# Mutating an antibody Fv against a Nostocales chromosome segregation ATPase

The target is a chromosome segregation ATPase from Nostocales: MPDTSTLEPLQNMPPLQQDEPSFPLPTTGNWYLLNVRSKKRESFLKYLNLAIAQHNLQEVILEVQIPQDKVYEDIVLVNLSNFNIANSELKKVEHFQSIQRKPLSLQQVSRMIRTE

The starting Fv, with heavy (HC) and light (LC) chains each numbered sequentially: VH: QVQLVESGGGVVRPGRSLRLSCAASGFTFYTHAMNWVRQAPGKGLEWVAYITNILGRKYYRDSVKGRFTISRDDSKNTLYLQMNSLRTEDTAVYYCARTIELFVPEDVYSRVMDVWGLGTTVTVSS VL: DIVMTQSPLSLSVTPGEPASISCRSSQSLLYNDRYNFLDWYLQKPGHSPQLLIYLASNRFSGVPDRFSGSGSGTEYTLKISRVEAEDVGVYYCMQSLQFPYTFGQGTKLEIK

Computed backbone of the complex, before any changes:
Amino acid sequence: MPDTSTLEPLQNMPPLQQDEPSFPLPTTGNWYLLNVRSKKRESFLKYLNLAIAQHNLQEVILEVQIPQDKVYEDIVLVNLSNFNIANSELKKVEHFQSIQRKPLSLQQVSRMIRTE
Amino acid sequence: QVQLVESGGGVVRPGRSLRLSCAASGFTFYTHAMNWVRQAPGKGLEWVAYITNILGRKYYRDSVKGRFTISRDDSKNTLYLQMNSLRTEDTAVYYCARTIELFVPEDVYSRVMDVWGLGTTVTVSS
Amino acid sequence: DIVMTQSPLSLSVTPGEPASISCRSSQSLLYNDRYNFLDWYLQKPGHSPQLLIYLASNRFSGVPDRFSGSGSGTEYTLKISRVEAEDVGVYYCMQSLQFPYTFGQGTKLEIK
């Protein structure tokens, strides 16, 4: 059972503070292909966001893209500054299946996120 | 067809609040970063705020930090701008704009605003 | 903030004649010694803005080839080789290298 010490009204608590990370407008990390469990991509993304907040991964997981084509419906594209740190944390995220260690080229990323 | 429709503008006194909405249709909303851009009467364009797709990271021009909050509800295909402590200099037409990634062939992409709404007018006056 | 300065602020052109608009940035927009993060937008009268050029010189889909962009570092130019009546409006350069995104003041193009 949750501890009752967390029952204070939300409007009277200071907002939970998340540091706004630097946003690398030009692409700075490497792109990787991440597989998720079948039909669980949206759920995975919710858990991913929680994990990033809980473990302060904002400077490690820089960007996420979703392929538009249904052929890639269980794939997430991630831009990472440090593969080893990201991989160790991503493995813990609900519905994570695998991540390719070899980064994708931008040409590969482009083909996956095009709608044509 | 891809469409963005803003609403929620109006006339208010300084110090009051407004919430703008931007309804998206014709595309997969949650896969796109989104912007608010404003234009004061007879003036040029001024970028206001940006929210990333998926991760929901938020960025603002300095003059609105702490007063404005960009947010999104991907289940409703809607972008929001909560504007608090409004000032006369916030008077403008507010546009929402969709970001897409445009790749050059070799090794970079840029993020551009390819689709814009028609705008909603906010007037802050005493 | 990166300040973007356009010149001229207003331009009156006979149809069929060329037009040229300059944009200067207070800092270099060159990334990795190769890519210039400068975009051009057009706002036609009564309309919202539309993208013309990205990364200084790339035409967006559907933009006529009479539009061309050039420049590097801190100085950029948009050229229209033969102005048409539909080109009337306000042209904005915008730097997309860093937040906050910043626009130039705009260049109003009119037909005389």

All structures and binding changes here are computational predictions, unconfirmed by measurement.

## HC Asp107 to Gln, LC Phe37 to Ile

Under these mutations, the interface is predicted to become weaker than in the starting design, which remains the reference. HC Asp107 in CDR-H3 only grazes target Leu106, whereas Gln hydrogen-bonds to target Gln107. LC Ile37 keeps the contact with target Pro26. However, HC Phe103 loses target Val109, and HC Tyr109 its hydrogen bonds, so the new bond may come at the expense of the loop's overall fit.

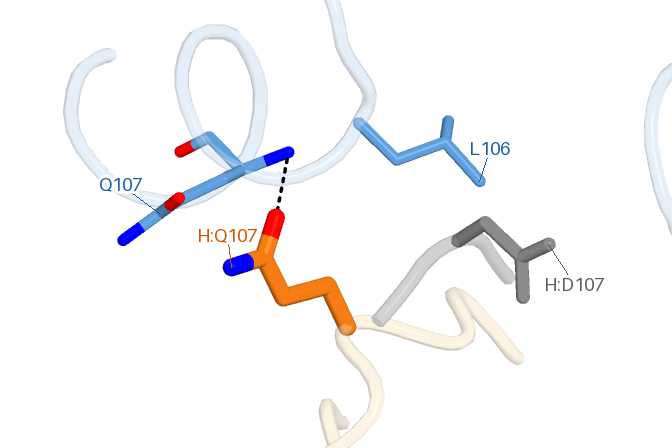
HC Asp107 to Gln, with the old side chain overlaid in gray, the new one in orange, and target Leu106 and Gln107 in blue. Only one of the repeated predictions is pictured each time, with dashes for its possible hydrogen bonds; the discussion ignores those that don't recur across predictions.

## HC Lys58 to His, LC Tyr101 to Val

Compared with the reference, this design's predicted binding is worse. HC His58 gives up a marginal contact with target Glu20, and the smaller LC Val101 in CDR-L3 meets target Phe23 instead of Leu25. The Fv shifts, and HC Asn53 loses its hydrogen bond to the target Val64 backbone. New contacts along target Pro24 to Pro26 apparently do not compensate.

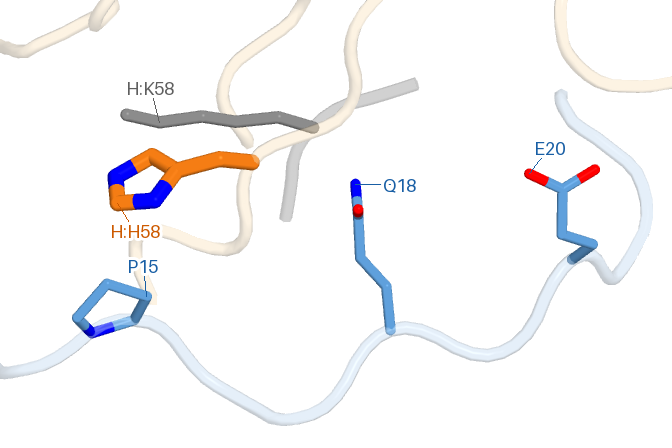
HC Lys58 to His, with target Pro15, Gln18 and Glu20.

## HC Asn53 to Thr, LC Tyr31 to Met

With this pair, the modelled association seems to deteriorate. HC Asn53 in CDR-H2 hydrogen-bonds to target Gln65 and the Val64 backbone, while Thr hardly reaches either. LC Met31 still rests on target Pro26, which makes the missing amide the likelier cause.

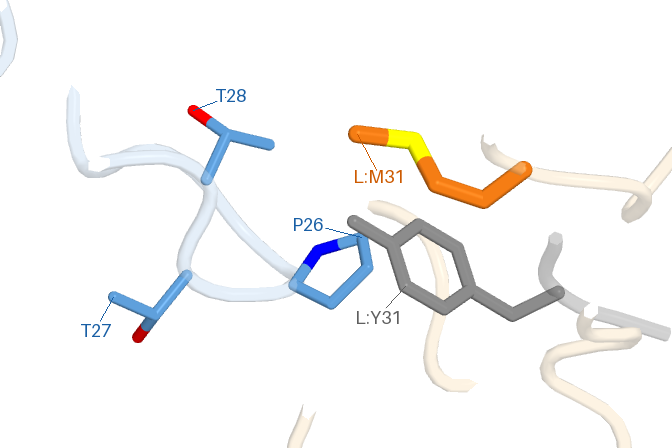
LC Tyr31 to Met, with target Pro26, Thr27 and Thr28.

## HC Tyr109 to Asp, LC Tyr31 to Phe

Predicted binding after these mutations is far worse than that of the reference. HC Tyr109 in CDR-H3 lies against target Trp31 and Leu106 and hydrogen-bonds to target Thr27 and Glu63. Asp gives all this up and puts a negative charge near that same glutamate. Lost packing and repulsion probably outweigh the contact LC Phe31 adds with target Thr28.

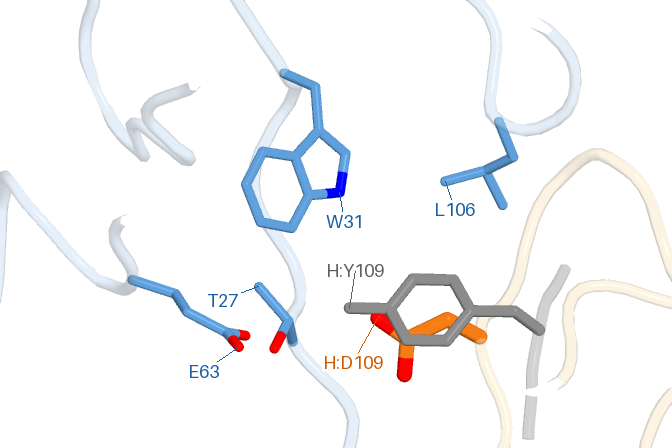
HC Tyr109 to Asp, with target Thr27, Trp31, Glu63 and Leu106.

## HC Thr31 to Ile, HC Lys58 to Leu

This design is expected to bind better, and it becomes the reference. In CDR-H1, HC Thr31 touches target Ile66 and hydrogen-bonds to target Gln68. Ile packs against both, suggesting that nonpolar bulk serves this patch at least as well as the hydrogen bond. HC Leu58 has no lasting target contact, though an indirect contribution cannot be excluded.

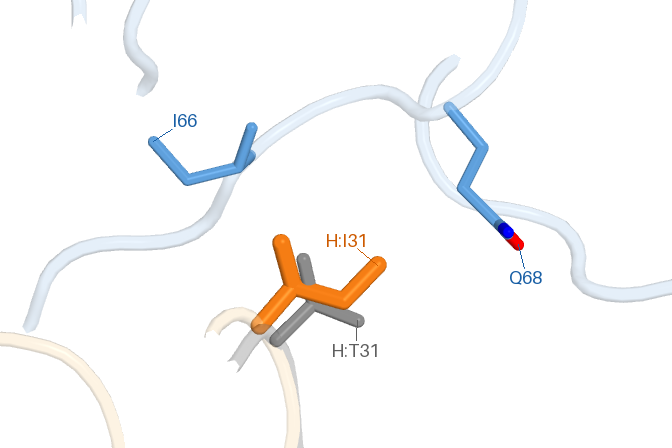
HC Thr31 to Ile, with target Ile66 and Gln68.

## HC Arg57 to Tyr, HC Ile100 to Ser

Under these mutations, the predicted interface becomes neither stronger nor weaker, so neither is kept. HC Arg57 in CDR-H2 hydrogen-bonds to the backbone of target Ile61 and Leu62. Tyr retains the first bond and adds packing with target Pro21 and Ile52. HC position 100 makes no stable contact either way. Elsewhere, gains around target Glu20 may offset hydrogen bonds lost at target Thr27.

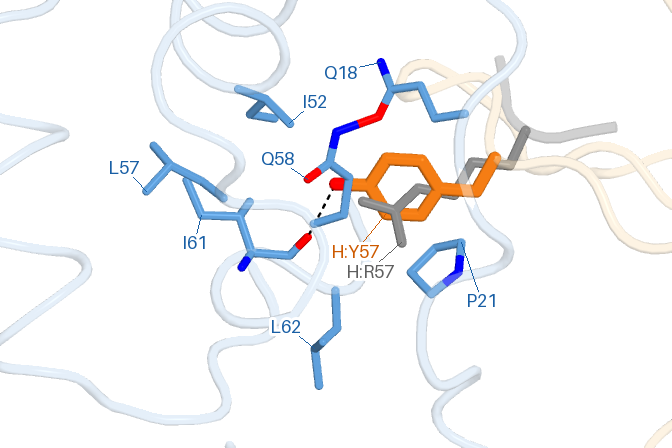
HC Arg57 to Tyr, with target Pro21, Ile52, Gln58, Ile61 and Leu62.

## HC Glu101 to Leu, LC Phe99 to Leu

Set against the reference, this design's computed binding is better, and both mutations carry forward. HC Glu101 in CDR-H3 hydrogen-bonds to target Gln65 but sits near the like-charged target Glu63. Leu removes that charge and nestles against target Gln65 and Ile113, which plausibly explains the gain even though HC Tyr109 loses hydrogen bonds. LC Leu99 touches target Phe23 as Phe does, and its share is unknown.

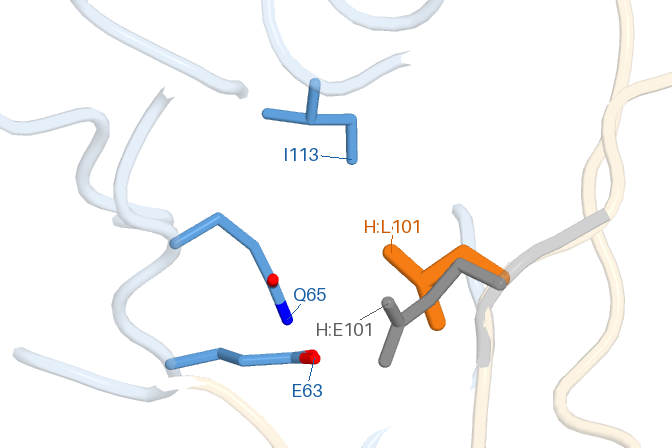
HC Glu101 to Leu, with target Glu63, Gln65 and Ile113.

## HC Arg57 to Leu, LC Phe37 to Ser

With these mutations, the modelled association seems to deteriorate sharply. HC Arg57 hydrogen-bonds to the target backbone at Gln58, Ile61 and Leu62, which a Leu side chain cannot do, and Leu finds no packing in exchange. In CDR-L1, the small LC Ser37 loses the ring's contact with target Pro26. Both losses probably matter.

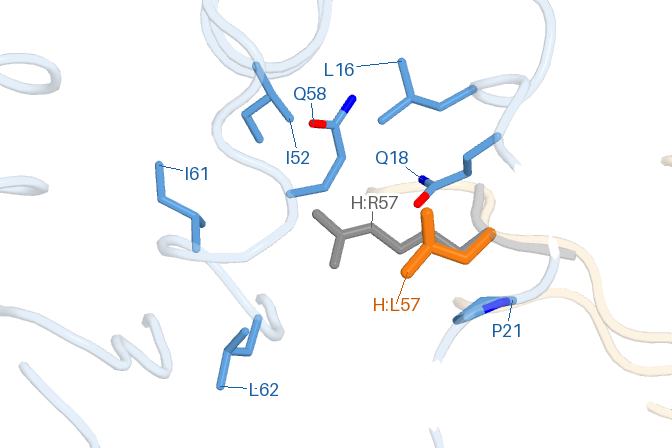
HC Arg57 to Leu, with target Pro21, Gln58, Ile61 and Leu62.

## HC Tyr59 to Leu, LC Tyr31 to Leu

Binding after this pair is predicted to be worse than that of the reference. HC Tyr59 in CDR-H2 covers target Glu20, Pro21 and Phe23 and hydrogen-bonds to the proline's backbone, while Leu holds none of them. LC Leu31 touches target Pro26 but lacks Tyr's hydrogen bonds to target Thr27. The Fv shifts, perhaps because its hold on this target loop loosens.

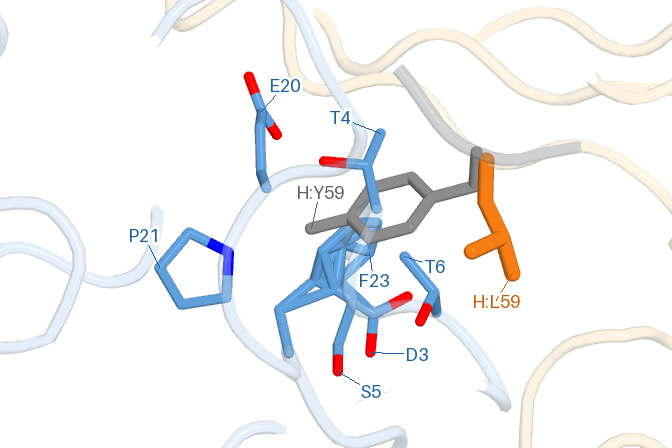
HC Tyr59 to Leu, with target Glu20, Pro21 and Phe23.

## HC Arg57 to Tyr, LC Tyr31 to Glu

This design is expected to bind better and takes over as the reference. HC Tyr57 trades some of Arg's backbone hydrogen bonds for packing against target Ile52 and Leu62, keeping the bond to target Ile61. LC Glu31 stays on target Leu25 but releases Thr27, while LC Leu97 and Tyr101 gain contacts with that target loop.

The same Tyr made no net difference alongside HC Ser100. Both the partner mutation and the reference differ now, so the gain cannot be assigned to either mutation alone.

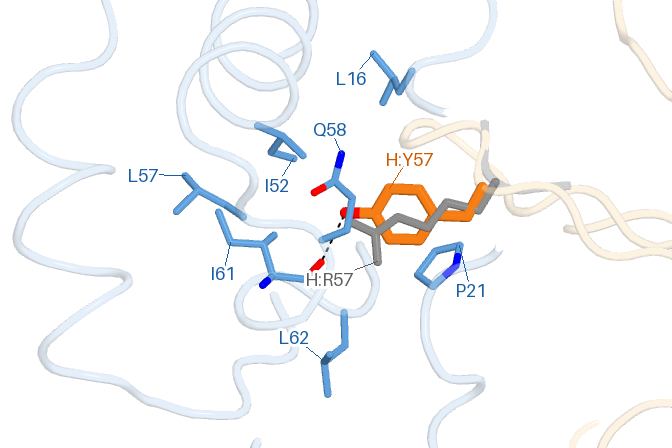
HC Arg57 to Tyr, with target Pro21, Ile52, Gln58, Ile61 and Leu62.

## HC Tyr50 to Leu, HC Arg111 to Gln

Under these mutations, the interface is predicted to become much weaker. HC Arg111 in CDR-H3 forms a salt bridge with target Glu63, hydrogen-bonds to the target Pro24 backbone and leans on target Phe23. The shorter, neutral Gln only brushes the target. HC Leu50 in CDR-H2 also loses target Phe23, and the Fv moves. The missing charge is probably part of the cost.

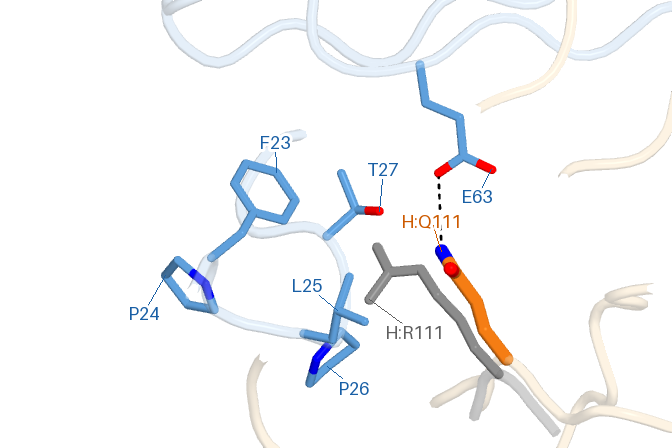
HC Arg111 to Gln, with target Phe23, Pro24, Leu25 and Glu63.

## HC Phe103 to Thr, LC Phe37 to Pro

Against the reference, this design's computed binding is far worse. HC Phe103 in CDR-H3 covers a largely hydrophobic helix face made of target Leu106, Val109, Ser110 and Ile113. Thr reaches only the serine, and its hydrogen bond there seems a poor substitute for burying that surface. LC Pro37 also loses target Pro26 and may distort CDR-L1.

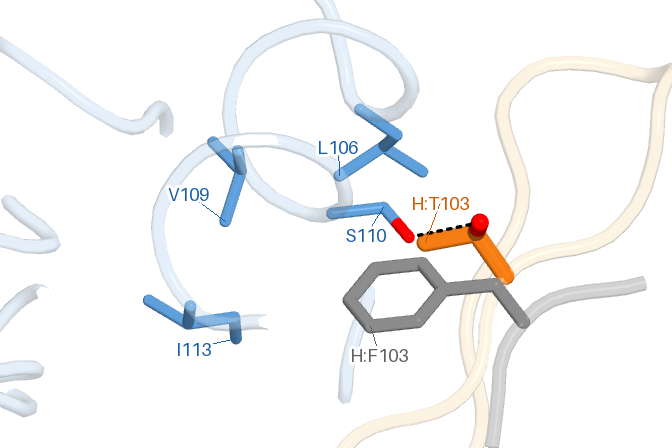
HC Phe103 to Thr, with target Leu106, Val109, Ser110 and Ile113.

## HC Tyr109 to Phe, LC Tyr101 to Met

With this pair, the predicted association seems to weaken. HC Phe109 still sits against target Trp31 and Leu106, but loses Tyr's hydrogen bond to that tryptophan and its contact with target Pro26. LC Met101 meets target Leu25 instead of Phe23, and the Fv resettles. The HC Tyr109 hydroxyl may help position the ring, though this design does not isolate it.

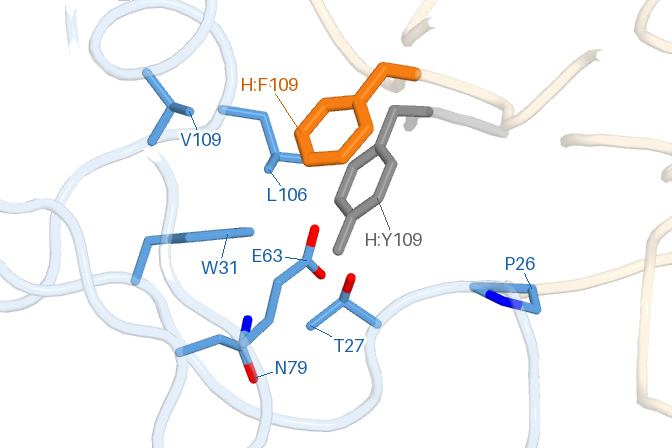
HC Tyr109 to Phe, with target Pro26, Trp31 and Leu106.

## HC Ile54 to Asn, HC Tyr109 to Leu

Modelled binding after these mutations falls far below that of the reference. HC Ile54 in CDR-H2 fits among target Leu45, Val64 and Ile66. Asn hydrogen-bonds to the valine's backbone but leaves the rest of this hydrophobic cluster. HC Leu109 loses target Trp31 and Leu106 and only skims target Pro26. Lost packing at both sites probably explains the drop and the shifted pose.

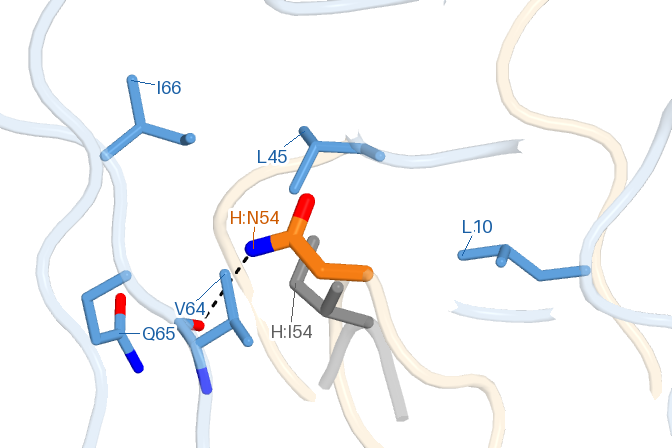
HC Ile54 to Asn, with target Leu45, Val64 and Ile66.

## HC Leu55 to Val, HC Phe103 to Gln

This design is expected to bind far worse than the reference. In CDR-H2, HC Val55 keeps target Val64 but exchanges target Ile61 and Glu63 for Ile52. HC Gln103 touches only target Ser110, and the Fv shifts. The resemblance to Thr at this position suggests that the helix face prefers a large nonpolar partner.

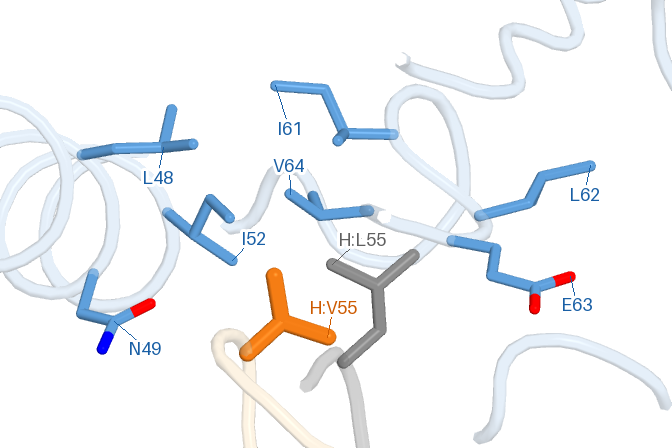
HC Leu55 to Val, with target Ile52, Ile61, Glu63 and Val64.

## HC Arg111 to Trp, LC Phe37 to Met

Under this pair, the computed interface becomes much weaker. HC Trp111 touches target Pro26 and hydrogen-bonds to target Glu63, but lacks Arg's salt bridge and its bond to the target Pro24 backbone. LC Met37 loses target Pro26, and the pose changes. A neutral hydrogen bond may not replace the charge pair, although the LC mutation could share the blame.

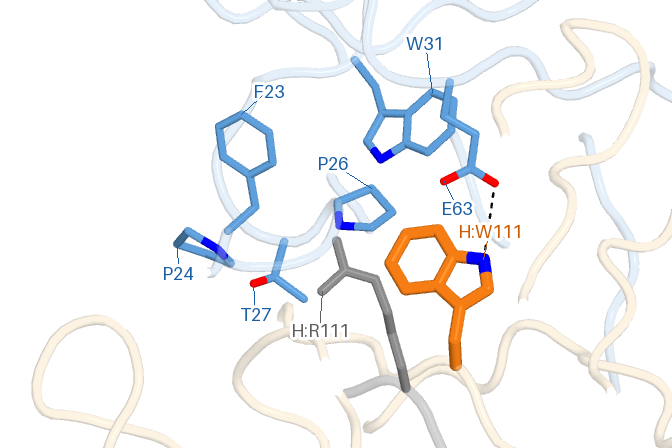
HC Arg111 to Trp, with target Phe23, Pro24, Pro26 and Glu63.

## The final design

The best design combines HC Thr31 to Ile, Arg57 to Tyr, Lys58 to Leu and Glu101 to Leu with LC Tyr31 to Glu and Phe99 to Leu. It is predicted to bind far better than the start, and its interface is modelled with confidence.

Its sequence: VH: QVQLVESGGGVVRPGRSLRLSCAASGFTFYIHAMNWVRQAPGKGLEWVAYITNILGYLYYRDSVKGRFTISRDDSKNTLYLQMNSLRTEDTAVYYCARTILLFVPEDVYSRVMDVWGLGTTVTVSS VL: DIVMTQSPLSLSVTPGEPASISCRSSQSLLENDRYNFLDWYLQKPGHSPQLLIYLASNRFSGVPDRFSGSGSGTEYTLKISRVEAEDVGVYYCMQSLQLPYTFGQGTKLEIK

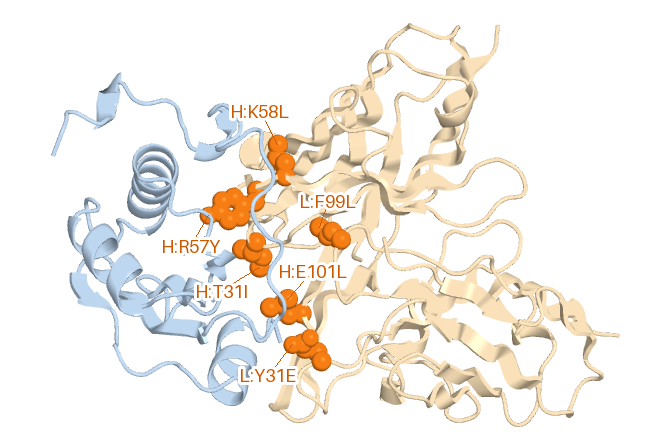
The final complex, with the target in pale blue, the Fv in pale orange and the mutated side chains as orange spheres.

## What this target wants from a binder

The mutations come in pairs, so preferences at single positions are inferences. In CDR-H3, the predictions favor HC Phe103 on the target helix from Leu106 to Ile113, and HC Tyr109 against target Trp31. Near target Glu63, they favor a positive HC Arg111 and an uncharged HC Leu101.

Around the target strand at Val64, they favor aliphatic side chains: HC Ile31, Ile54 and Leu55. HC position 57 seems to need a long side chain that can hydrogen-bond to the target backbone, as Arg and Tyr do. The target loop from Glu20 to Pro26 suits the rings of HC Tyr50 and Tyr59 and LC Phe37 and Tyr101, while LC positions 31 and 99 can do without a ring.

The predictions argue against placing acids near target Glu63, neutralizing HC Arg111, or removing the rings at HC 103, HC 109 and LC 37. They also disfavor trading broad hydrophobic packing for an isolated hydrogen bond, as HC Thr103 and Asn54 do.